# Shaping a minibinder against a DinB-like protein

The target is a DinB-like domain-containing protein from Chloroflexota: MIPALNLTIEPDLSGKTNWLSEKYNAIIQATNRATLQLSSEQLQQMVAWRPETLRDTIMHILSFPELAWRSHEHGSMSTDDMKACKDRLQHIVAPASIAEYGDQVRHDVTEFLSSGKDESFDRVVPAHYGGEVTVVELLNIILSHSTHHLKQVYWFMETELGVKPENPASPKDFEGIITPEKLI

We start from a 72-residue minibinder: MTKEEEKKLSKFAEKFVDDYIKKYPDDVDYKKLFDEAMAAAKKEGFDPKSARLRLTILMFIYVEEHEAQKKR

Predicted structure:
Amino acid sequence: MIPALNLTIEPDLSGKTNWLSEKYNAIIQATNRATLQLSSEQLQQMVAWRPETLRDTIMHILSFPELAWRSHEHGSMSTDDMKACKDRLQHIVAPASIAEYGDQVRHDVTEFLSSGKDESFDRVVPAHYGGEVTVVELLNIILSHSTHHLKQVYWFMETELGVKPENPASPKDFEGIITPEKLI
Amino acid sequence: MTKEEEKKLSKFAEKFVDDYIKKYPDDVDYKKLFDEAMAAAKKEGFDPKSARLRLTILMFIYVEEHEAQKKR
Repeated sequence: MIPALNLTIEPDLSGKTNWLSEKYNAIIQATNRATLQLSSEQLQQMVAWRPETLRDTIMHILSFPELAWRSHEHGSMSTDDMKACKDRLQHIVAPASIAEYGDQVRHDVTEFLSSGKDESFDRVVPAHYGGEVTVVELLNIILSHSTHHLKQVYWFMETELGVKPENPASPKDFEGIITPEKLI
Repeated sequence: MTKEEEKKLSKFAEKFVDDYIKKYPDDVDYKKLFDEAMAAAKKEGFDPKSARLRLTILMFIYVEEHEAQKKR
């Protein structure tokens, strides 16, 4: 269930969607800035937390919000949906192409959240762990997921690549977004 | 909820989920894990609404990572 655990206690639906829109905009833009600092070779390096590349982690950050907002019409965000999405996007590998995809997702998700489509926001869809959530709850969960991965990307850039993120997501951008303490 | 209470809840939730996955690495029943974690959170005196949100988020993240790590 979407909680009132941030500093704004249980905002109404329009307050929730405005807050989510703000956060998705900030987190996706920060992800794009980090991506544009990386070479194609750096993006192909394997990360420490799963048998996947840094590029794959960045594509999780960007593609899961697309799956989440589209669930209002697709009816789910299942493991099969995630696999199909990965296959559909496998050709997007260059830093600039990844950032362009991120900009499209940012536009689409923020436009959806600003649409006022309350019935779409409240539609209940299955979550891949076997529970059910509303689309707006799913978007909140996915915001946390994307933000967690962005913190992992920053860690990998600094510790494994020797690249300091320039203009990273700020403490204000992270405010109110629940992420695990355990990074890896 | 105070920041100290949030930290306690986060540590509790992360430990519970991590321990469960380690105990049943090939047969994680995610609904059962969620229900057991919620019951344990209630027993510890955590606010149920706060616990549900944090557990839902943590399970999404940890389950995804666990499933990815099962690839070899």

The site combines a helical face (target I141, S144, H145 and H148), a region around target Y129, loop residues W49 and R50, and a tail running from I178 to K182. The binder meets it mainly with its third helix. All structures here are computer models, and every effect on binding is predicted from them rather than measured.

## The rim and the central helix

We begin with E to M at position 14 and A to V at position 68. The glutamate hydrogen-bonds to the backbone of the target's tail, and the alanine touches target R50. Predicted affinity falls sharply. The binder docks differently, with M14 against target K182 and V68 making no lasting contact. We cannot tell which substitution is responsible.

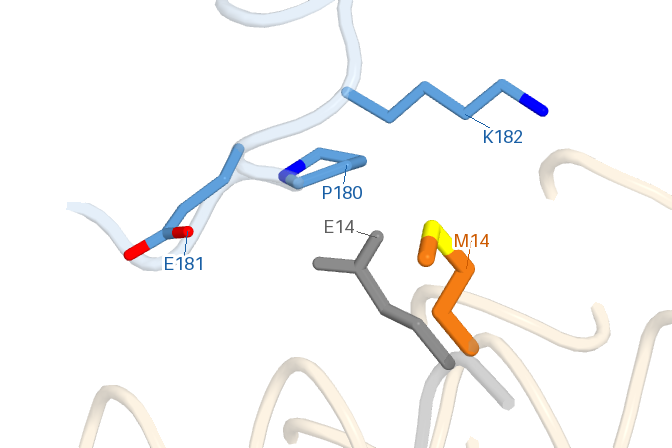
E to M at position 14 beside target P180, E181 and K182, with the old side chain gray, the new one orange and target residues blue. Only one of the repeated predictions is pictured each time, with dashes for its possible hydrogen bonds; the text counts only contacts that most of the models share.

The next candidate has V to I at position 63 and E to L at position 67, where both old residues graze target H128. The modelled interface deteriorates. I63 only brushes target H128 and Y129, and L67 brushes T79, so the added hydrophobic surface apparently finds little to cover.

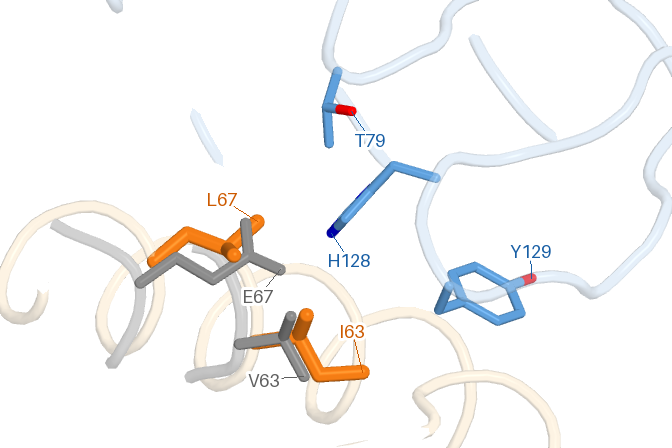
V to I at position 63 and E to L at position 67, with target T79, H128 and Y129.

Now take R to Y at position 54 and I to F at position 57. Both old residues touch target I178, and the isoleucine also meets I141 and S144. The result is a steep fall in predicted affinity. Y54 keeps its partner, but F57 trades target I178 for P180, the binder shifts, and its D18 loses a salt bridge to target K182. The phenyl ring may be too bulky here.

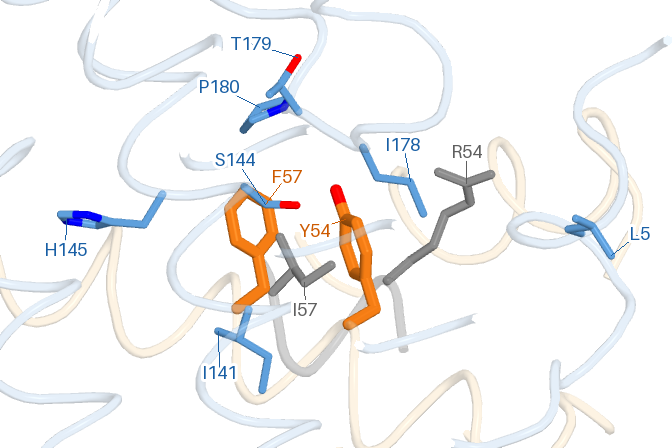
I to F at position 57 and R to Y at position 54, near target I141, S144, I178 and P180.

R to Y at position 54 returns, with T to K at position 56 and F to W at position 60. The threonine touches target Y129 and I141, while the phenylalanine sits in a pocket including target F64, M82, I141 and I142. Predicted affinity rises, and all three substitutions enter the running best. W60 extends to target M77, A127, Y129, G130 and L138. K56 lies along target V133 and I141 and hydrogen-bonds to the G130 backbone. A fuller pocket and a new polar anchor plausibly help, though neither is tested alone.

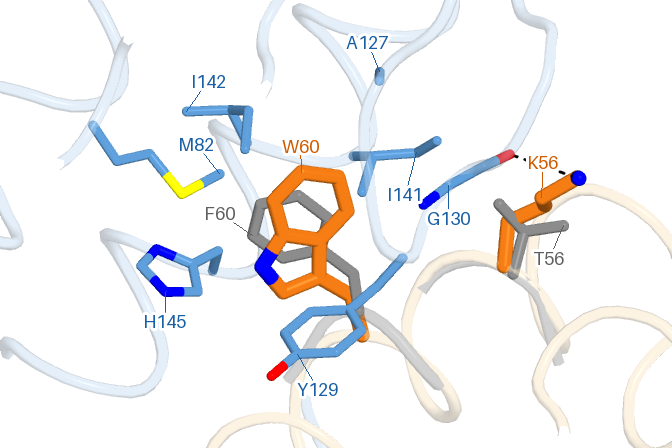
F to W at position 60 and T to K at position 56, among target M82, Y129, G130, I141 and I142.

## Around the pocket and the histidines

Consider E to D at position 64. This glutamate forms a salt bridge with target R50 and hydrogen bonds with target H60 and H145. With this single substitution, the modelled interface deteriorates. D64 keeps the salt bridge but loses both histidine bonds, probably because it is one carbon shorter.

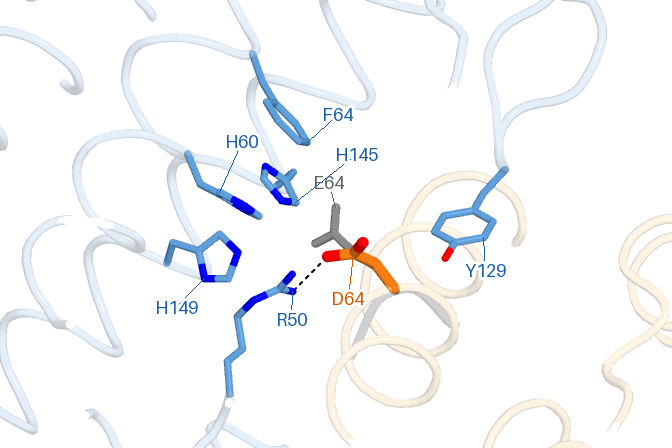
E to D at position 64, with target R50, H60, Y129 and H145.

Our next candidate combines W to Y at position 60, E to L at position 65 and Q to W at position 69. The old tryptophan fills the pocket, the glutamate rests against target W49, and the glutamine bonds to that residue's backbone. Predicted affinity falls a long way. Y60 reaches only target I141, I142 and H145, and both W49 contacts disappear. An underfilled pocket is a likely contributor.

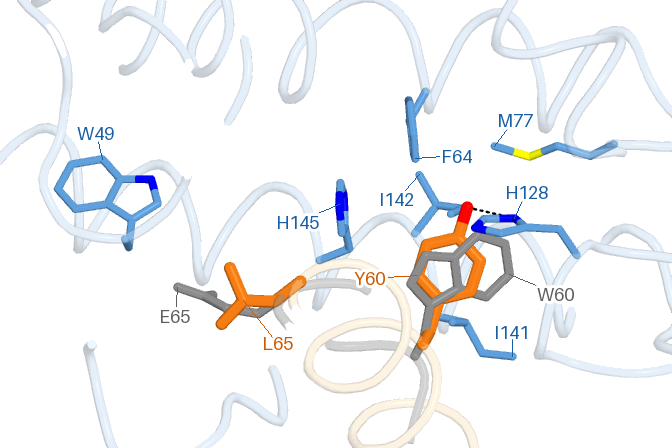
W to Y at position 60 and E to L at position 65, with target W49, F64, I141, I142 and H145.

Then come L to G at position 53 and E to S at position 67. The leucine contacts target N140 and I178, and the glutamate contacts target Y129. The modelled interface deteriorates badly. Both replacements make only glancing contact, and binder E64 loses its bond to target H60. Glycine removes a packing side chain and may also loosen the helix.

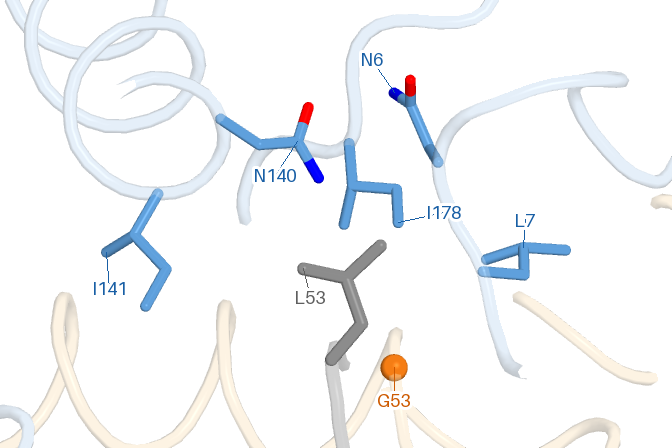
L to G at position 53, near target N140, I141 and I178.

We turn to E to I at position 64, with E to K at positions 65 and 67. Between them, these glutamates engage target W49, R50, H60, Y129 and H145. A large fall in predicted affinity follows. The binder adopts another orientation, in which I64 and K67 have no consistent partner and K65 skims target P11. Losing three acidic groups and adding two positive charges near target R50 may disfavor the original docking.

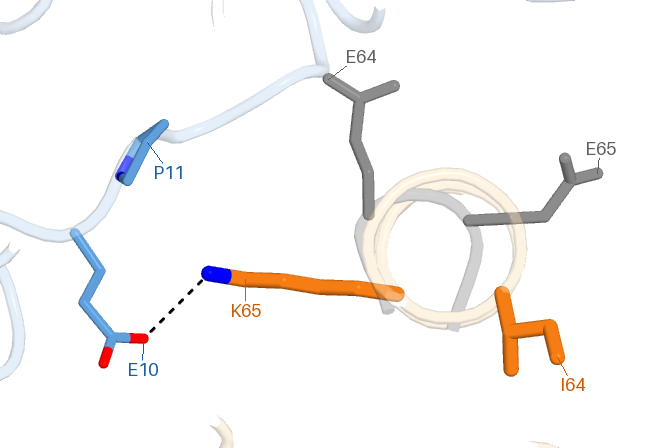
E to I at position 64 and E to K at position 65, with the old binder overlaid on the new pose near target E10 and P11.

On the second helix, we have Y to Q at position 30, where the tyrosine leans against target Y129. The modelled interface improves, making this the running best. Q30 still touches Y129, while binder W60 gains target H145 and binder L53 loses target N140. A slimmer neighbor may let the pocket settle, but the contacts offer no clear explanation.

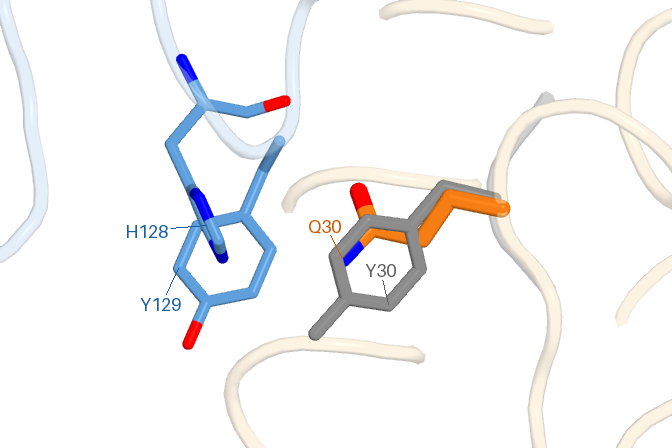
Y to Q at position 30, beside target H128 and Y129.

In this background we revisit E to D at position 64, where the glutamate still links target R50, H60 and H145. Again, predicted affinity falls. D64 retains the salt bridge and adds a hydrogen bond to target Y129, yet misses both histidines. Charge alone does not seem to make up for reach.

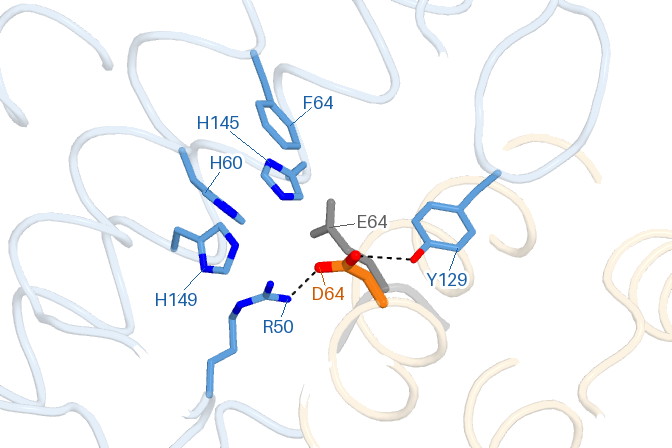
E to D at position 64, surrounded by target R50, H60, Y129 and H145.

## The target's tail and the W49 loop

Here the substitutions are L to F at position 58 and Q to N at position 69. The leucine touches target P180, and the glutamine bonds to the target's W49 backbone. Predicted affinity rises, and we carry both forward. F58 spans target I178, T179 and P180, N69 preserves the backbone bond, and binder D18 pairs with target K182. Broader coverage of the tail is the likelier cause, although the two substitutions are never separated.

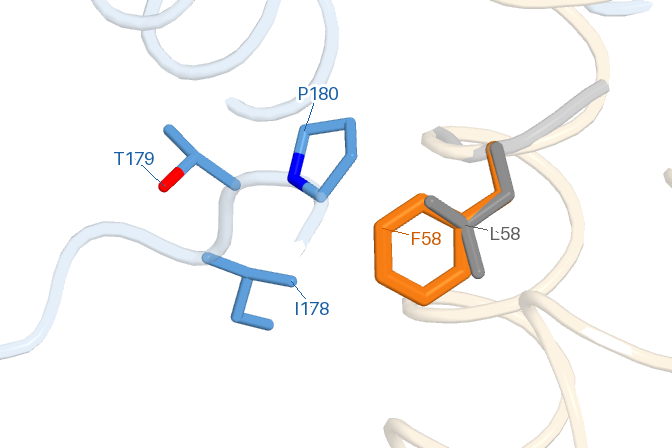
L to F at position 58, against target I178, T179 and P180.

Next are E to M at position 64 and N to W at position 69, replacing the partner of target R50, H60 and H145 and the side chain bonded to target W49. Predicted affinity holds about level, so the running best stays. M64 lies against target H60, F64, Y129 and H145. W69 keeps the backbone bond and covers target W49, R50 and P51. The added packing may offset the lost polar bonds.

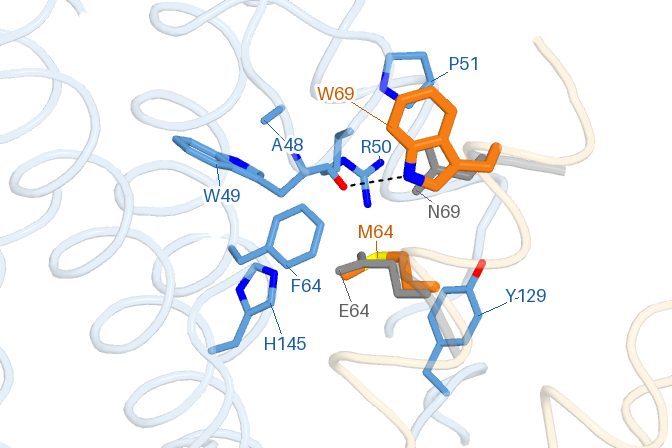
E to M at position 64 and N to W at position 69, with target W49, R50, P51, F64 and H145.

What about E to I at position 14? The glutamate bonds to the backbone of target E181 and K182, but also sits near E181's negative charge. The modelled interface is essentially unchanged, and we keep the glutamate. I14 touches only target P180, and binder D18 loses its salt bridge. Relief from repulsion perhaps balances the missing bonds.

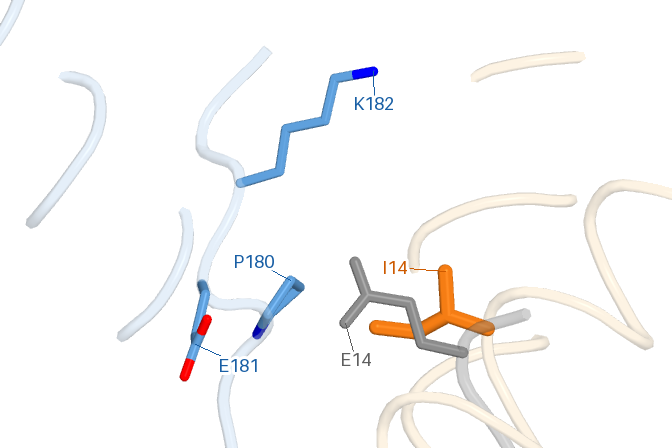
E to I at position 14, beside target P180, E181 and K182.

Another candidate brings I to Y at position 61, E to S at position 67 and R to Y at position 72. The isoleucine nestles among target H145, H148 and P180, the glutamate hydrogen-bonds to target Y129, and the arginine grazes target P51. Predicted affinity falls. Y61 bonds to target H148 and Q152 but leaves H145, S67 loses the Y129 bond, and Y72 finds no regular partner. The new bonds apparently do not repay those losses.

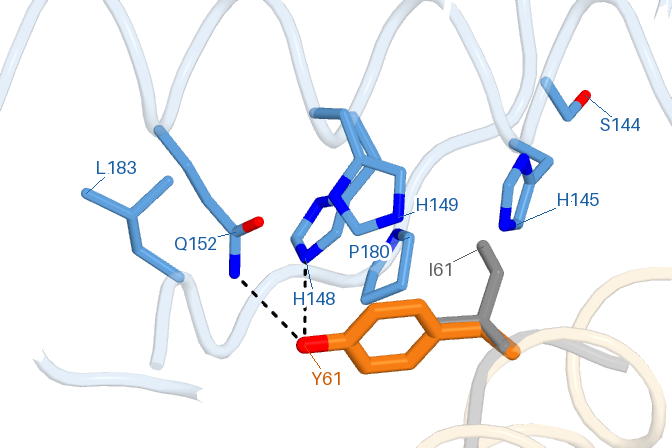
I to Y at position 61, among target H145, H148, Q152 and P180.

Now we take I to G at position 57, I to S at position 61 and Y to V at position 62. These residues cover the target's helical face and its I178 and P180. The modelled interface deteriorates severely. G57 scarcely reaches target I141 and S144, S61 loses target H145, and although V62 keeps P180, binder E14 loses contacts with the tail. The smaller side chains probably hollow out the core.

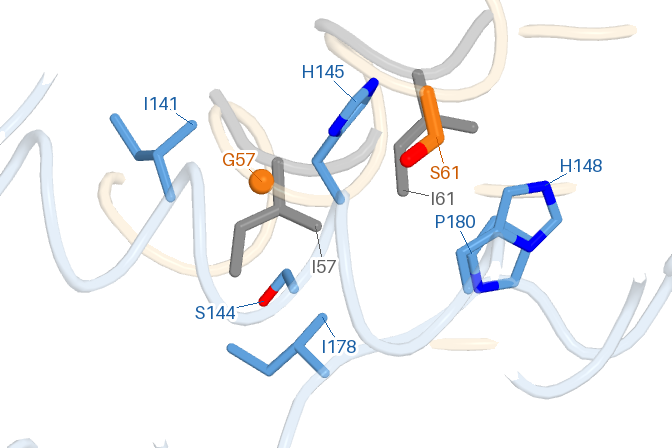
I to G at position 57 and I to S at position 61, with target I141, S144, H145, H148 and P180.

## What this surface asks for

The best design overall carries Q30, Y54, K56, F58, W60 and N69. Its interface is modelled with confidence, and its predicted affinity is far above that of the start: MTKEEEKKLSKFAEKFVDDYIKKYPDDVDQKKLFDEAMAAAKKEGFDPKSARLYLKIFMWIYVEEHEANKKR

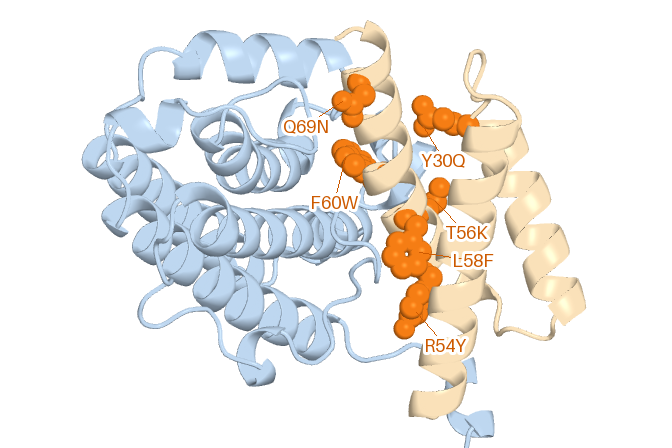
The final complex, with the target pale blue, the binder pale orange and side chains that differ from the start as orange spheres.

The predictions favor a large aromatic at binder position 60, with tryptophan filling the target's pocket, and a lysine at 56 reaching the target's G130 backbone. They favor medium aliphatic side chains at 53, 57 and 61, phenylalanine at 58 over the tail, and glutamine over tyrosine at 30. Position 64 appears to need enough length to reach target H60 and H145: glutamate does so, and methionine is tolerated alongside W69. Position 14 accepts glutamate or isoleucine.

The predictions argue against aspartate at 64. More tentatively, since these substitutions come in groups, they disfavor glycine or serine in the core, aromatic rings at 57 or 61, tyrosine at 60, and replacing the acidic patch at 64, 65 and 67 with hydrophobic and positive side chains.